# Fitting a minibinder to the helices of an OmpH family protein

A phenylalanine lies midway along one of the target's helices, directly beside an arginine, offering an aromatic surface in highly charged surroundings. The target was an OmpH family outer membrane protein from Pseudomonadota, and the binder was a 69-residue minibinder.

Target sequence: MLNANQLKLGRLGRAALVLSVAVFAAQAASAEVKVGFVNVAKVLELAPQAEAARNRIEKEFAPKDRELLQQQKDVRSLEDRLVKNAAVLSESERQRNETEIRAAKRELRRAQDEFREDLNLRRSQELSKLQQKVTEVIQVLAKAEEYDLIISDGVIFAGKRVEITDKVLERLRADFKKSSQ

Starting binder: MTFEEKRKELKAYAKKARQEGISQQDFKQFLKRFLEDVKDELDDIDFYALAMFAERLYAFAYAFAEEEQ

The two are predicted to dock like this:
Amino acid sequence: MLNANQLKLGRLGRAALVLSVAVFAAQAASAEVKVGFVNVAKVLELAPQAEAARNRIEKEFAPKDRELLQQQKDVRSLEDRLVKNAAVLSESERQRNETEIRAAKRELRRAQDEFREDLNLRRSQELSKLQQKVTEVIQVLAKAEEYDLIISDGVIFAGKRVEITDKVLERLRADFKKSSQ
Amino acid sequence: MTFEEKRKELKAYAKKARQEGISQQDFKQFLKRFLEDVKDELDDIDFYALAMFAERLYAFAYAFAEEEQ
């Protein structure tokens, strides 16, 4: 049984209710999930920290590269001496020289393989540091600009509204300038 | 003609590729053709050393790129 007093919403009361609902609906319609996309491959390619890491690795391995080049020249020198001295060497001297050359070639191959392994280890270590730095910068940016989700992998398409790769790069450039002072 | 000339040529290409942003695929294709072209000009020691140097230059240029295959 409805009370007549419960139905006493006047025109002004109904207008205020309609306006309140409209304002509430507008608020709900503007509450969106804020998603950002970062092309991490592009960040790792273009960030100055990545260029600095490539330069560090290249500089670190320059002495080893020179060392390998010298070992190769030493093997060639052993071969040239054997050829030059062939007429004056006994058979046992020739055999000793050939054994020395084979041992030097084996050592050169081993040193080249070790260089490859060491380089791969250093690349992995530097990549891990870079990924950690990029993740930290993305998290700071996401918090500051109130992103709800940042995605970077398995994305077929990202529109310009969600694309924040250049913002991440700008923060990495700024961070790099600060640490280089 | 010699190992040292070919090594200098690879080094110059890698420097240019880094400055101009040559794609990973284009760099790889260049290395493949380059090594095929010099294969019969060098003995086994020099060819292996050159191939290993080429691999290092590739790794430096694309150290942090995603692997393709």

All structures were computed, and each effect was inferred by comparing predicted interfaces rather than measured. The phenylalanine was target F115. Below, mutated residues belong to the binder and the residues they touch belong to the target. The parent is the best design at the time of each trial.

## The ends and middle of the interface

Trial 1 combined F3->G and A63->V. F3, in the first helix, had rested against target L69 and Q72, while loop residue A63 made a backbone hydrogen bond to R123. The variant was predicted to bind worse. Valine kept that bond and reached R54, but glycine held no steady contact, and binder F64 lost R54. Removing the ring at position 3 may have cost more than valine added.

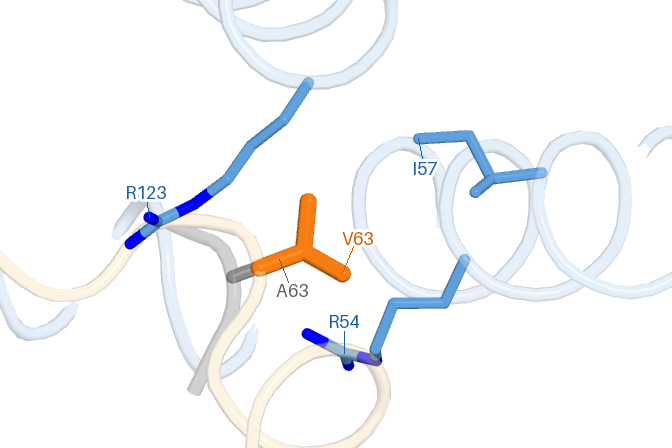
Binder A63->V near target R54, I57 and R123, with the old side chain gray, the new one orange and target residues blue. Each close-up shows one of several predicted models, with close polar atoms joined by dashes; the text goes by what most predictions agree on, which may be fewer bonds.

Trial 2 made I45->V and R56->N in the third helix. I45 had touched target K105; R56 had formed a salt bridge with D65 and lain against F115 and L119. This pair ranked better and became the parent. Valine touched V75 as well as K105, and asparagine kept F115 and L119 without the salt bridge. Shorter side chains may have seated the helix more comfortably, though neither was tested alone.

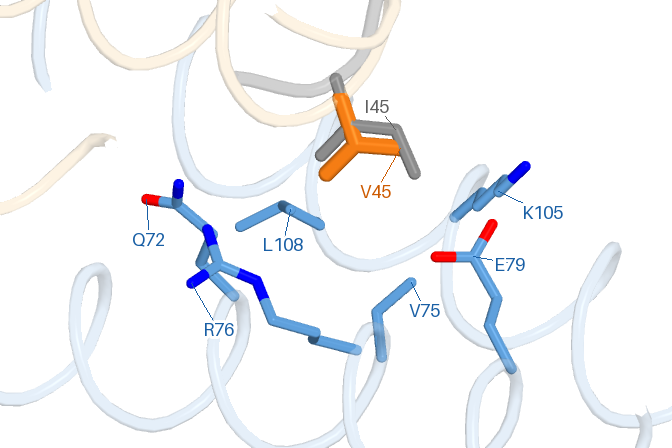
Binder I45->V among target Q72, V75, R76, E79, K105 and L108.

In trial 3, R7->Q replaced an arginine that paired with target D65 and touched L69, while F60->Q replaced a ring lying against I57, E58 and L119. Predicted binding was far worse, and the complex could not be placed with confidence. Loss of the charge, the ring or both could have been responsible.

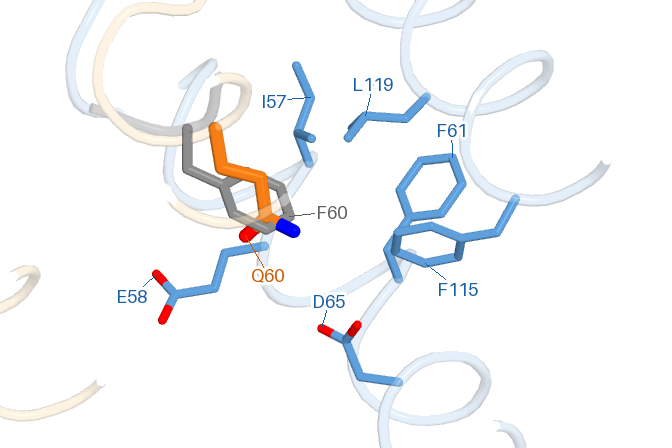
Binder F60->Q with target I57, E58, F61, D65, F115 and L119.

## The pocket by L127 and L130

Trial 4 paired Y48->F with F64->N. Y48 had contacted target R109 and Q112 and hydrogen-bonded to D113. Loop residue F64 had filled a pocket formed by A50, A53, R54, E126, L127 and L130. The result was expected to be a much weaker binder. F48 kept the packing without the hydrogen bond, while N64 moved to L44 and E45. A small amide probably suited the largely nonpolar pocket poorly.

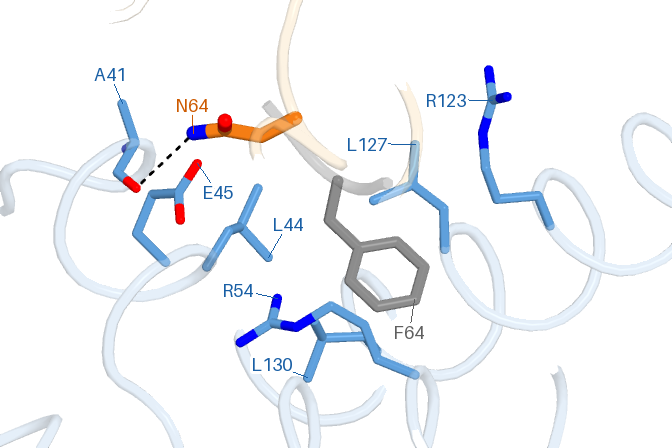
Binder F64->N with target A41, L44, E45, R54, R123, L127 and L130.

Trial 5 tried F64->L in that pocket along with D43->K, at a loop aspartate close to the like charge of target E79. These mutations were predicted to diminish binding sharply. K43 formed a salt bridge with D80 and leucine retained part of the pocket, but it missed A53 and R54, and the pose shifted. Hydrophobicity without the broad ring may have been insufficient.

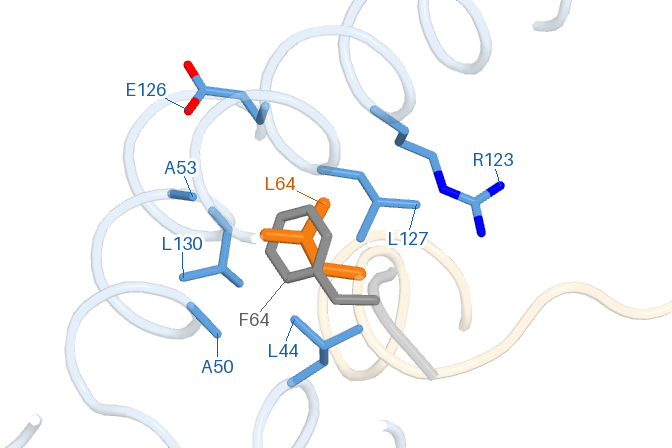
Binder F64->L among target L44, A50, A53, R123, E126, L127 and L130.

## Around Q72 and R116

Trial 6 introduced A49->T and E55->K in the third helix. A49 had only grazed target Q72 and Q112, and E55 had grazed R116. The design ranked far worse. Threonine leaned on Q72 and hydrogen-bonded to Q112, but lysine brought a positive charge close to R116, making repulsion the likelier explanation.

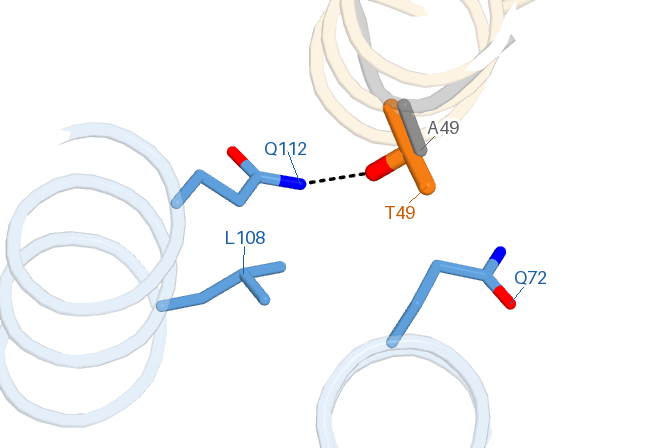
Binder A49->T beside target Q72, L108 and Q112.

Trial 7 made two conservative mutations: F3->L, at the contact with target L69 and Q72, and E55->D, near R116. The variant was predicted to bind much worse. Leucine kept only Q72, aspartate still just brushed R116, and binder V45 lost V75, although binder E4 gained a salt bridge with K73. Reduced reach at either position may have mattered.

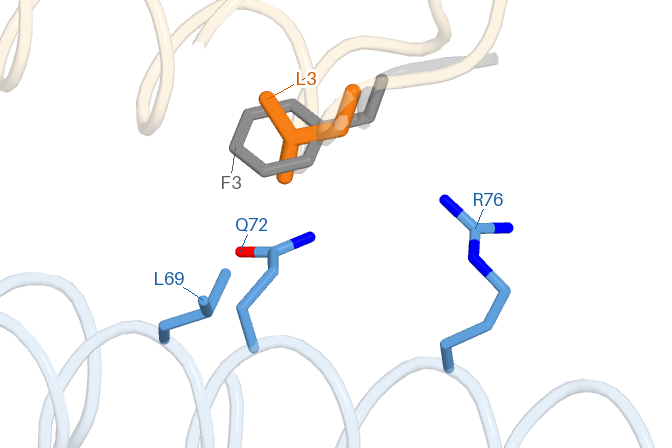
Binder F3->L near target L69, Q72 and R76.

Trial 8 combined E55->D with F53->I, both in the third helix, where the old residues had only marginal contact with target R116 and D65, respectively. It ranked far below the parent and yielded no reliable pose. Such slight contacts did not explain the loss, though E55->D had now appeared in two poor designs.

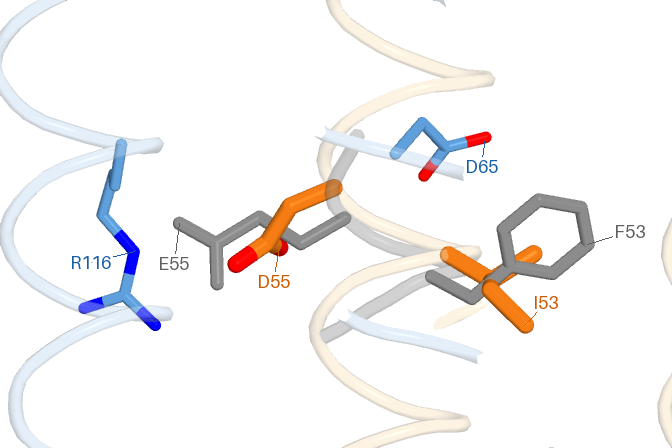
Binder E55->D and F53->I with target D65 and R116.

## The charged face around R54

Trial 9 brought together R18->K and A61->P. R18, in the first helix, had formed salt bridges with target E51 and E58 and a hydrogen bond with N55, while sitting near R54. A61 had scarcely touched R54. Predicted binding was about the same, and the parent stayed. Lysine kept only E51, and proline made no steady contact. In a shifted pose, binder M52 gained Q112 and F115, perhaps offsetting the losses.

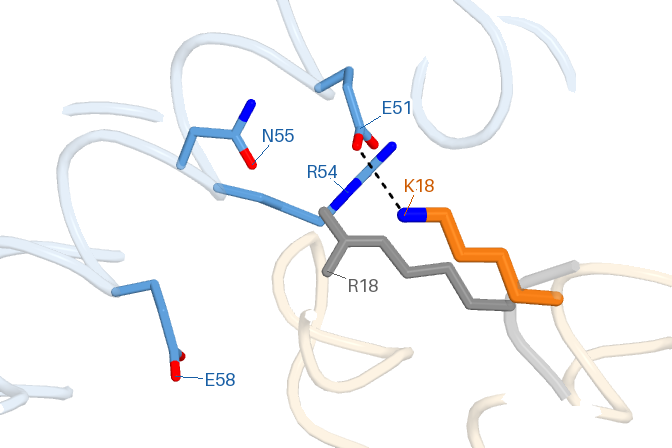
Binder R18->K facing target E51, R54, N55 and E58.

Trial 10 tested D43->Q, near target E79, with F64->K, in the pocket bordered by R54. The pair was expected to make a far weaker binder. Glutamine removed the like-charge pairing, but lysine left the pocket for A41, and binder R18 lost N55 and E58. As with the earlier replacements, losing the ring seemed the likely cause.

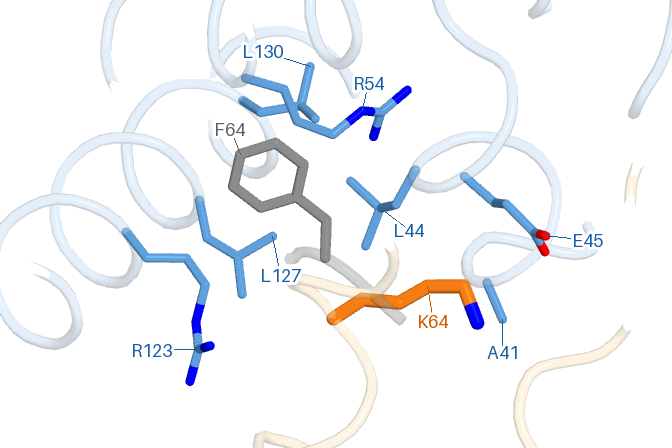
Binder F64->K with target A41, L44, E45, R54, R123, L127 and L130.

## The surface between L68 and F115

Trial 11 made A49->H and M52->W in the third helix. A49 had barely reached target Q72 and Q112, and M52 had lain against R116. The mutations were predicted to boost binding, and both were carried forward. Histidine contacted L68 and Q72 and hydrogen-bonded to Q112. Tryptophan covered L68, Q112 and F115 and bonded to the Q112 backbone. Rings that bury nonpolar surface while offering a polar nitrogen plausibly suited this mixed patch, although their separate contributions were unknown.

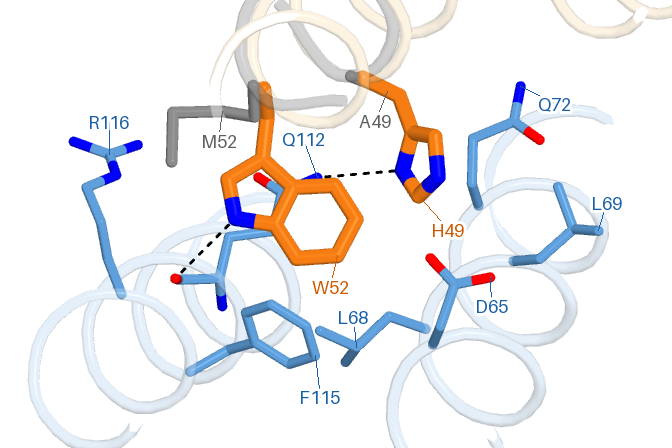
Binder M52->W and A49->H among target D65, L68, L69, Q72, Q112, F115 and R116.

Trial 12 applied W52->R and N56->K to the new parent, replacing the tryptophan on target L68, Q112 and F115 and the asparagine on F115. The design was predicted to bind far worse, with no dependable placement. Trading the ring for added positive charge near R116 probably contributed.

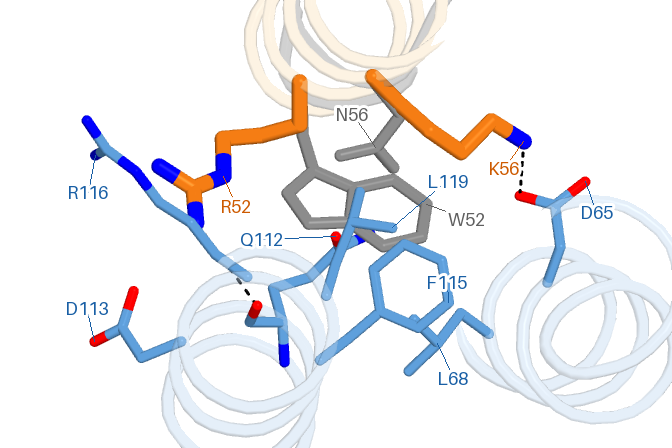
Binder W52->R and N56->K with target D65, L68, Q112, D113, F115, R116 and L119.

## The acids E58 and D65

Trial 13 changed the first helix with R7->H and R18->D. R7 had engaged target D65 and L69; R18 had bonded to N55 and E58, close to R54. The ranking was far worse, and the pose was uncertain. Histidine is shorter and mostly neutral, and aspartate would face acidic neighbors, so both salt bridges were probably lost.

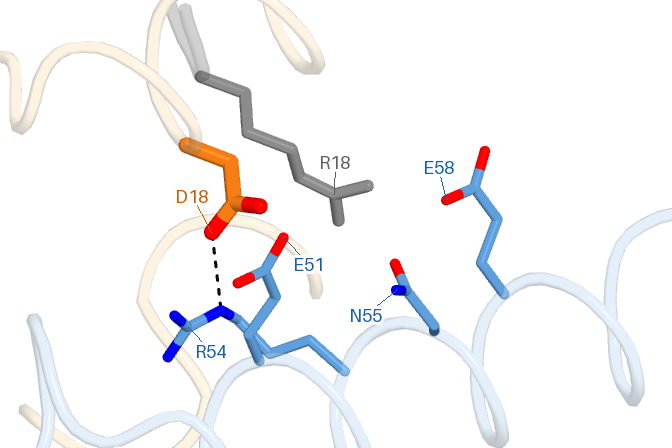
Binder R18->D with target E51, R54, N55 and E58.

## Along R123 and the helix flanks

Trial 14 paired A59->G with A65->Q. A59, in the third helix, had brushed target L119 and R123, while loop residue A65 had no lasting contact. The variant ranked level with the parent and was not kept. Glycine still grazed R123 and glutamine reached E45, small changes consistent with peripheral positions.

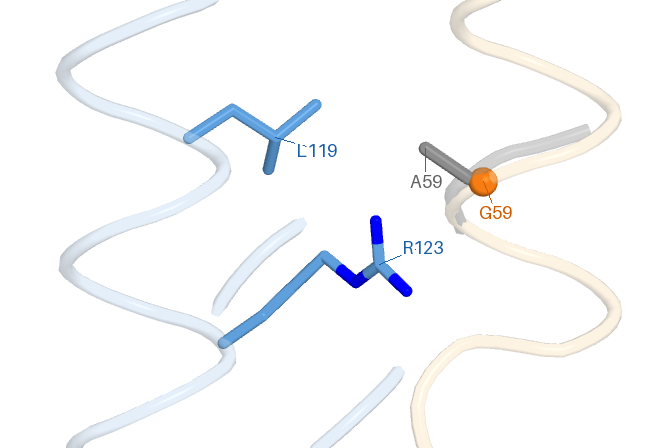
Binder A59->G beside target L119 and R123.

Trial 15 combined Y48->H and A63->Y. Y48 had rested on target R109 and Q112, and A63 had touched R123 and bonded to it through the backbone. This was expected to be a much weaker binder. Histidine kept R109 and hydrogen-bonded to Q112; tyrosine added I57 and a bond to the R123 backbone. Binder F64, however, lost R54, as it had alongside A63->V, suggesting that bulk at 63 disturbed its neighbor.

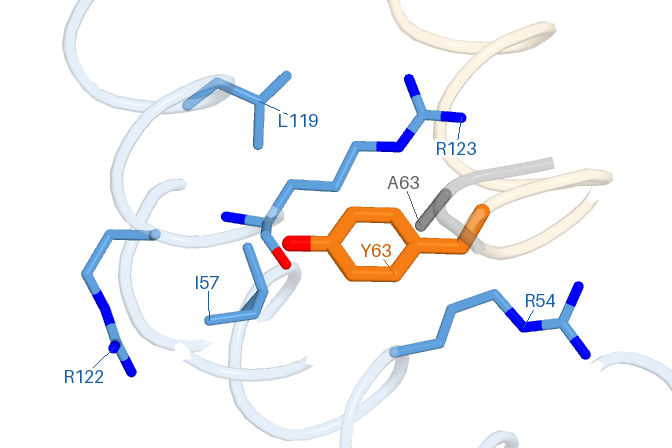
Binder A63->Y among target R54, I57, L119, R122 and R123.

Trial 16 made D46->G and F60->S in the third helix. D46 had hydrogen-bonded to target Q72 and paired with R76, while F60 had covered I57, E58 and L119. Predicted binding was essentially unchanged, so the parent remained. Both replacements made only faint contact, but binder D43 reached R76 and binder D44 paired with K105, possibly compensating. This tolerance made R7 the stronger suspect in trial 3, although the parents differed.

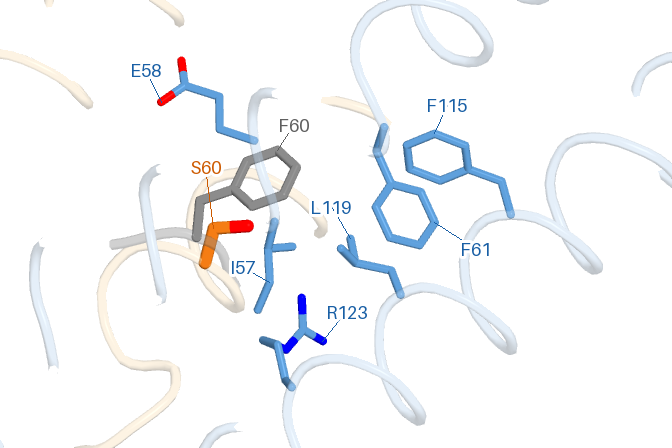
Binder F60->S with target I57, E58, F61, F115, L119 and R123.

Trial 17 joined V45->A, at the contact with target V75 and K105, with F64->S, in the pocket by L127 and L130. The pair was predicted to diminish binding greatly and gave no trustworthy pose. Removing nonpolar bulk at both ends of the interface probably left too little to hold it.

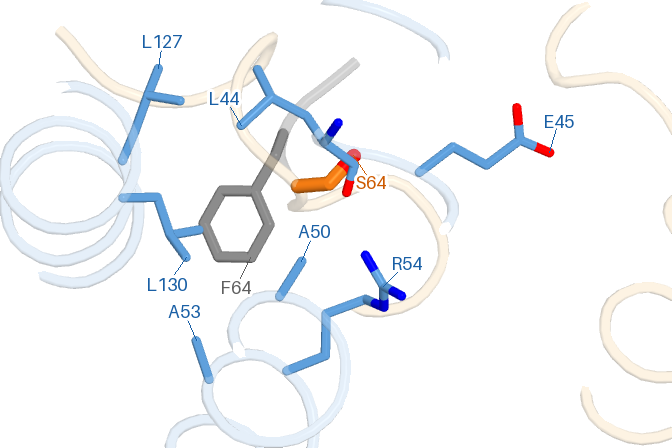
Binder F64->S, laid onto the parent's pose, with target L44, E45, A50, A53, R54, L127 and L130.

## What the target wants

The best design came from trial 11 and carried I45->V, A49->H, M52->W and R56->N. It ranked far better than the start, with a confidently predicted interface.

Final binder: MTFEEKRKELKAYAKKARQEGISQQDFKQFLKRFLEDVKDELDDVDFYHLAWFAENLYAFAYAFAEEEQ

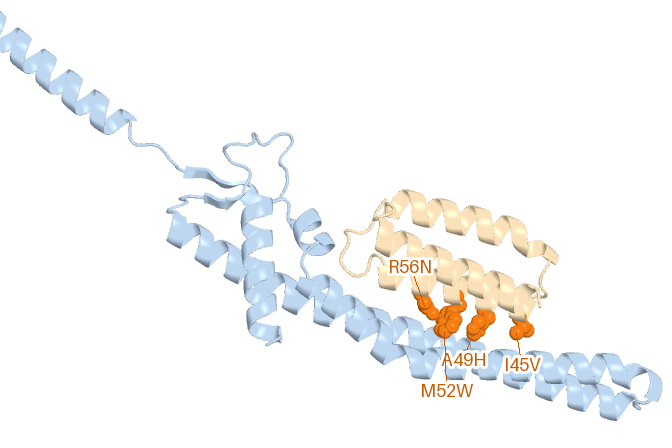
The final complex, with the target pale blue, the binder pale orange and side chains that differ from the start as orange spheres.

Because mutations came in pairs, each preference is an inference. The predictions most consistently favored phenylalanine at binder position 64, in the pocket lined by target A50, A53, L127 and L130. In the middle, they favored hydrogen-bonding rings, H49 and W52, against target L68, Q112 and F115, supported by compact V45 and neutral N56. They also favored keeping binder F3 on target L69, R7 paired with D65, Y48 against R109, E55 beside R116 and a positive residue at 18 facing E51 and E58. Binder positions 46, 59, 60, 61 and 65 appeared more forgiving.

The predictions argued against smaller or polar replacements at 64, bulk at 63, a shortened acid at 55, added positive charge near target R116 and an acid at 18. Extra contacts were not enough by themselves: the favored designs added packing while leaving binder F64 seated in its pocket.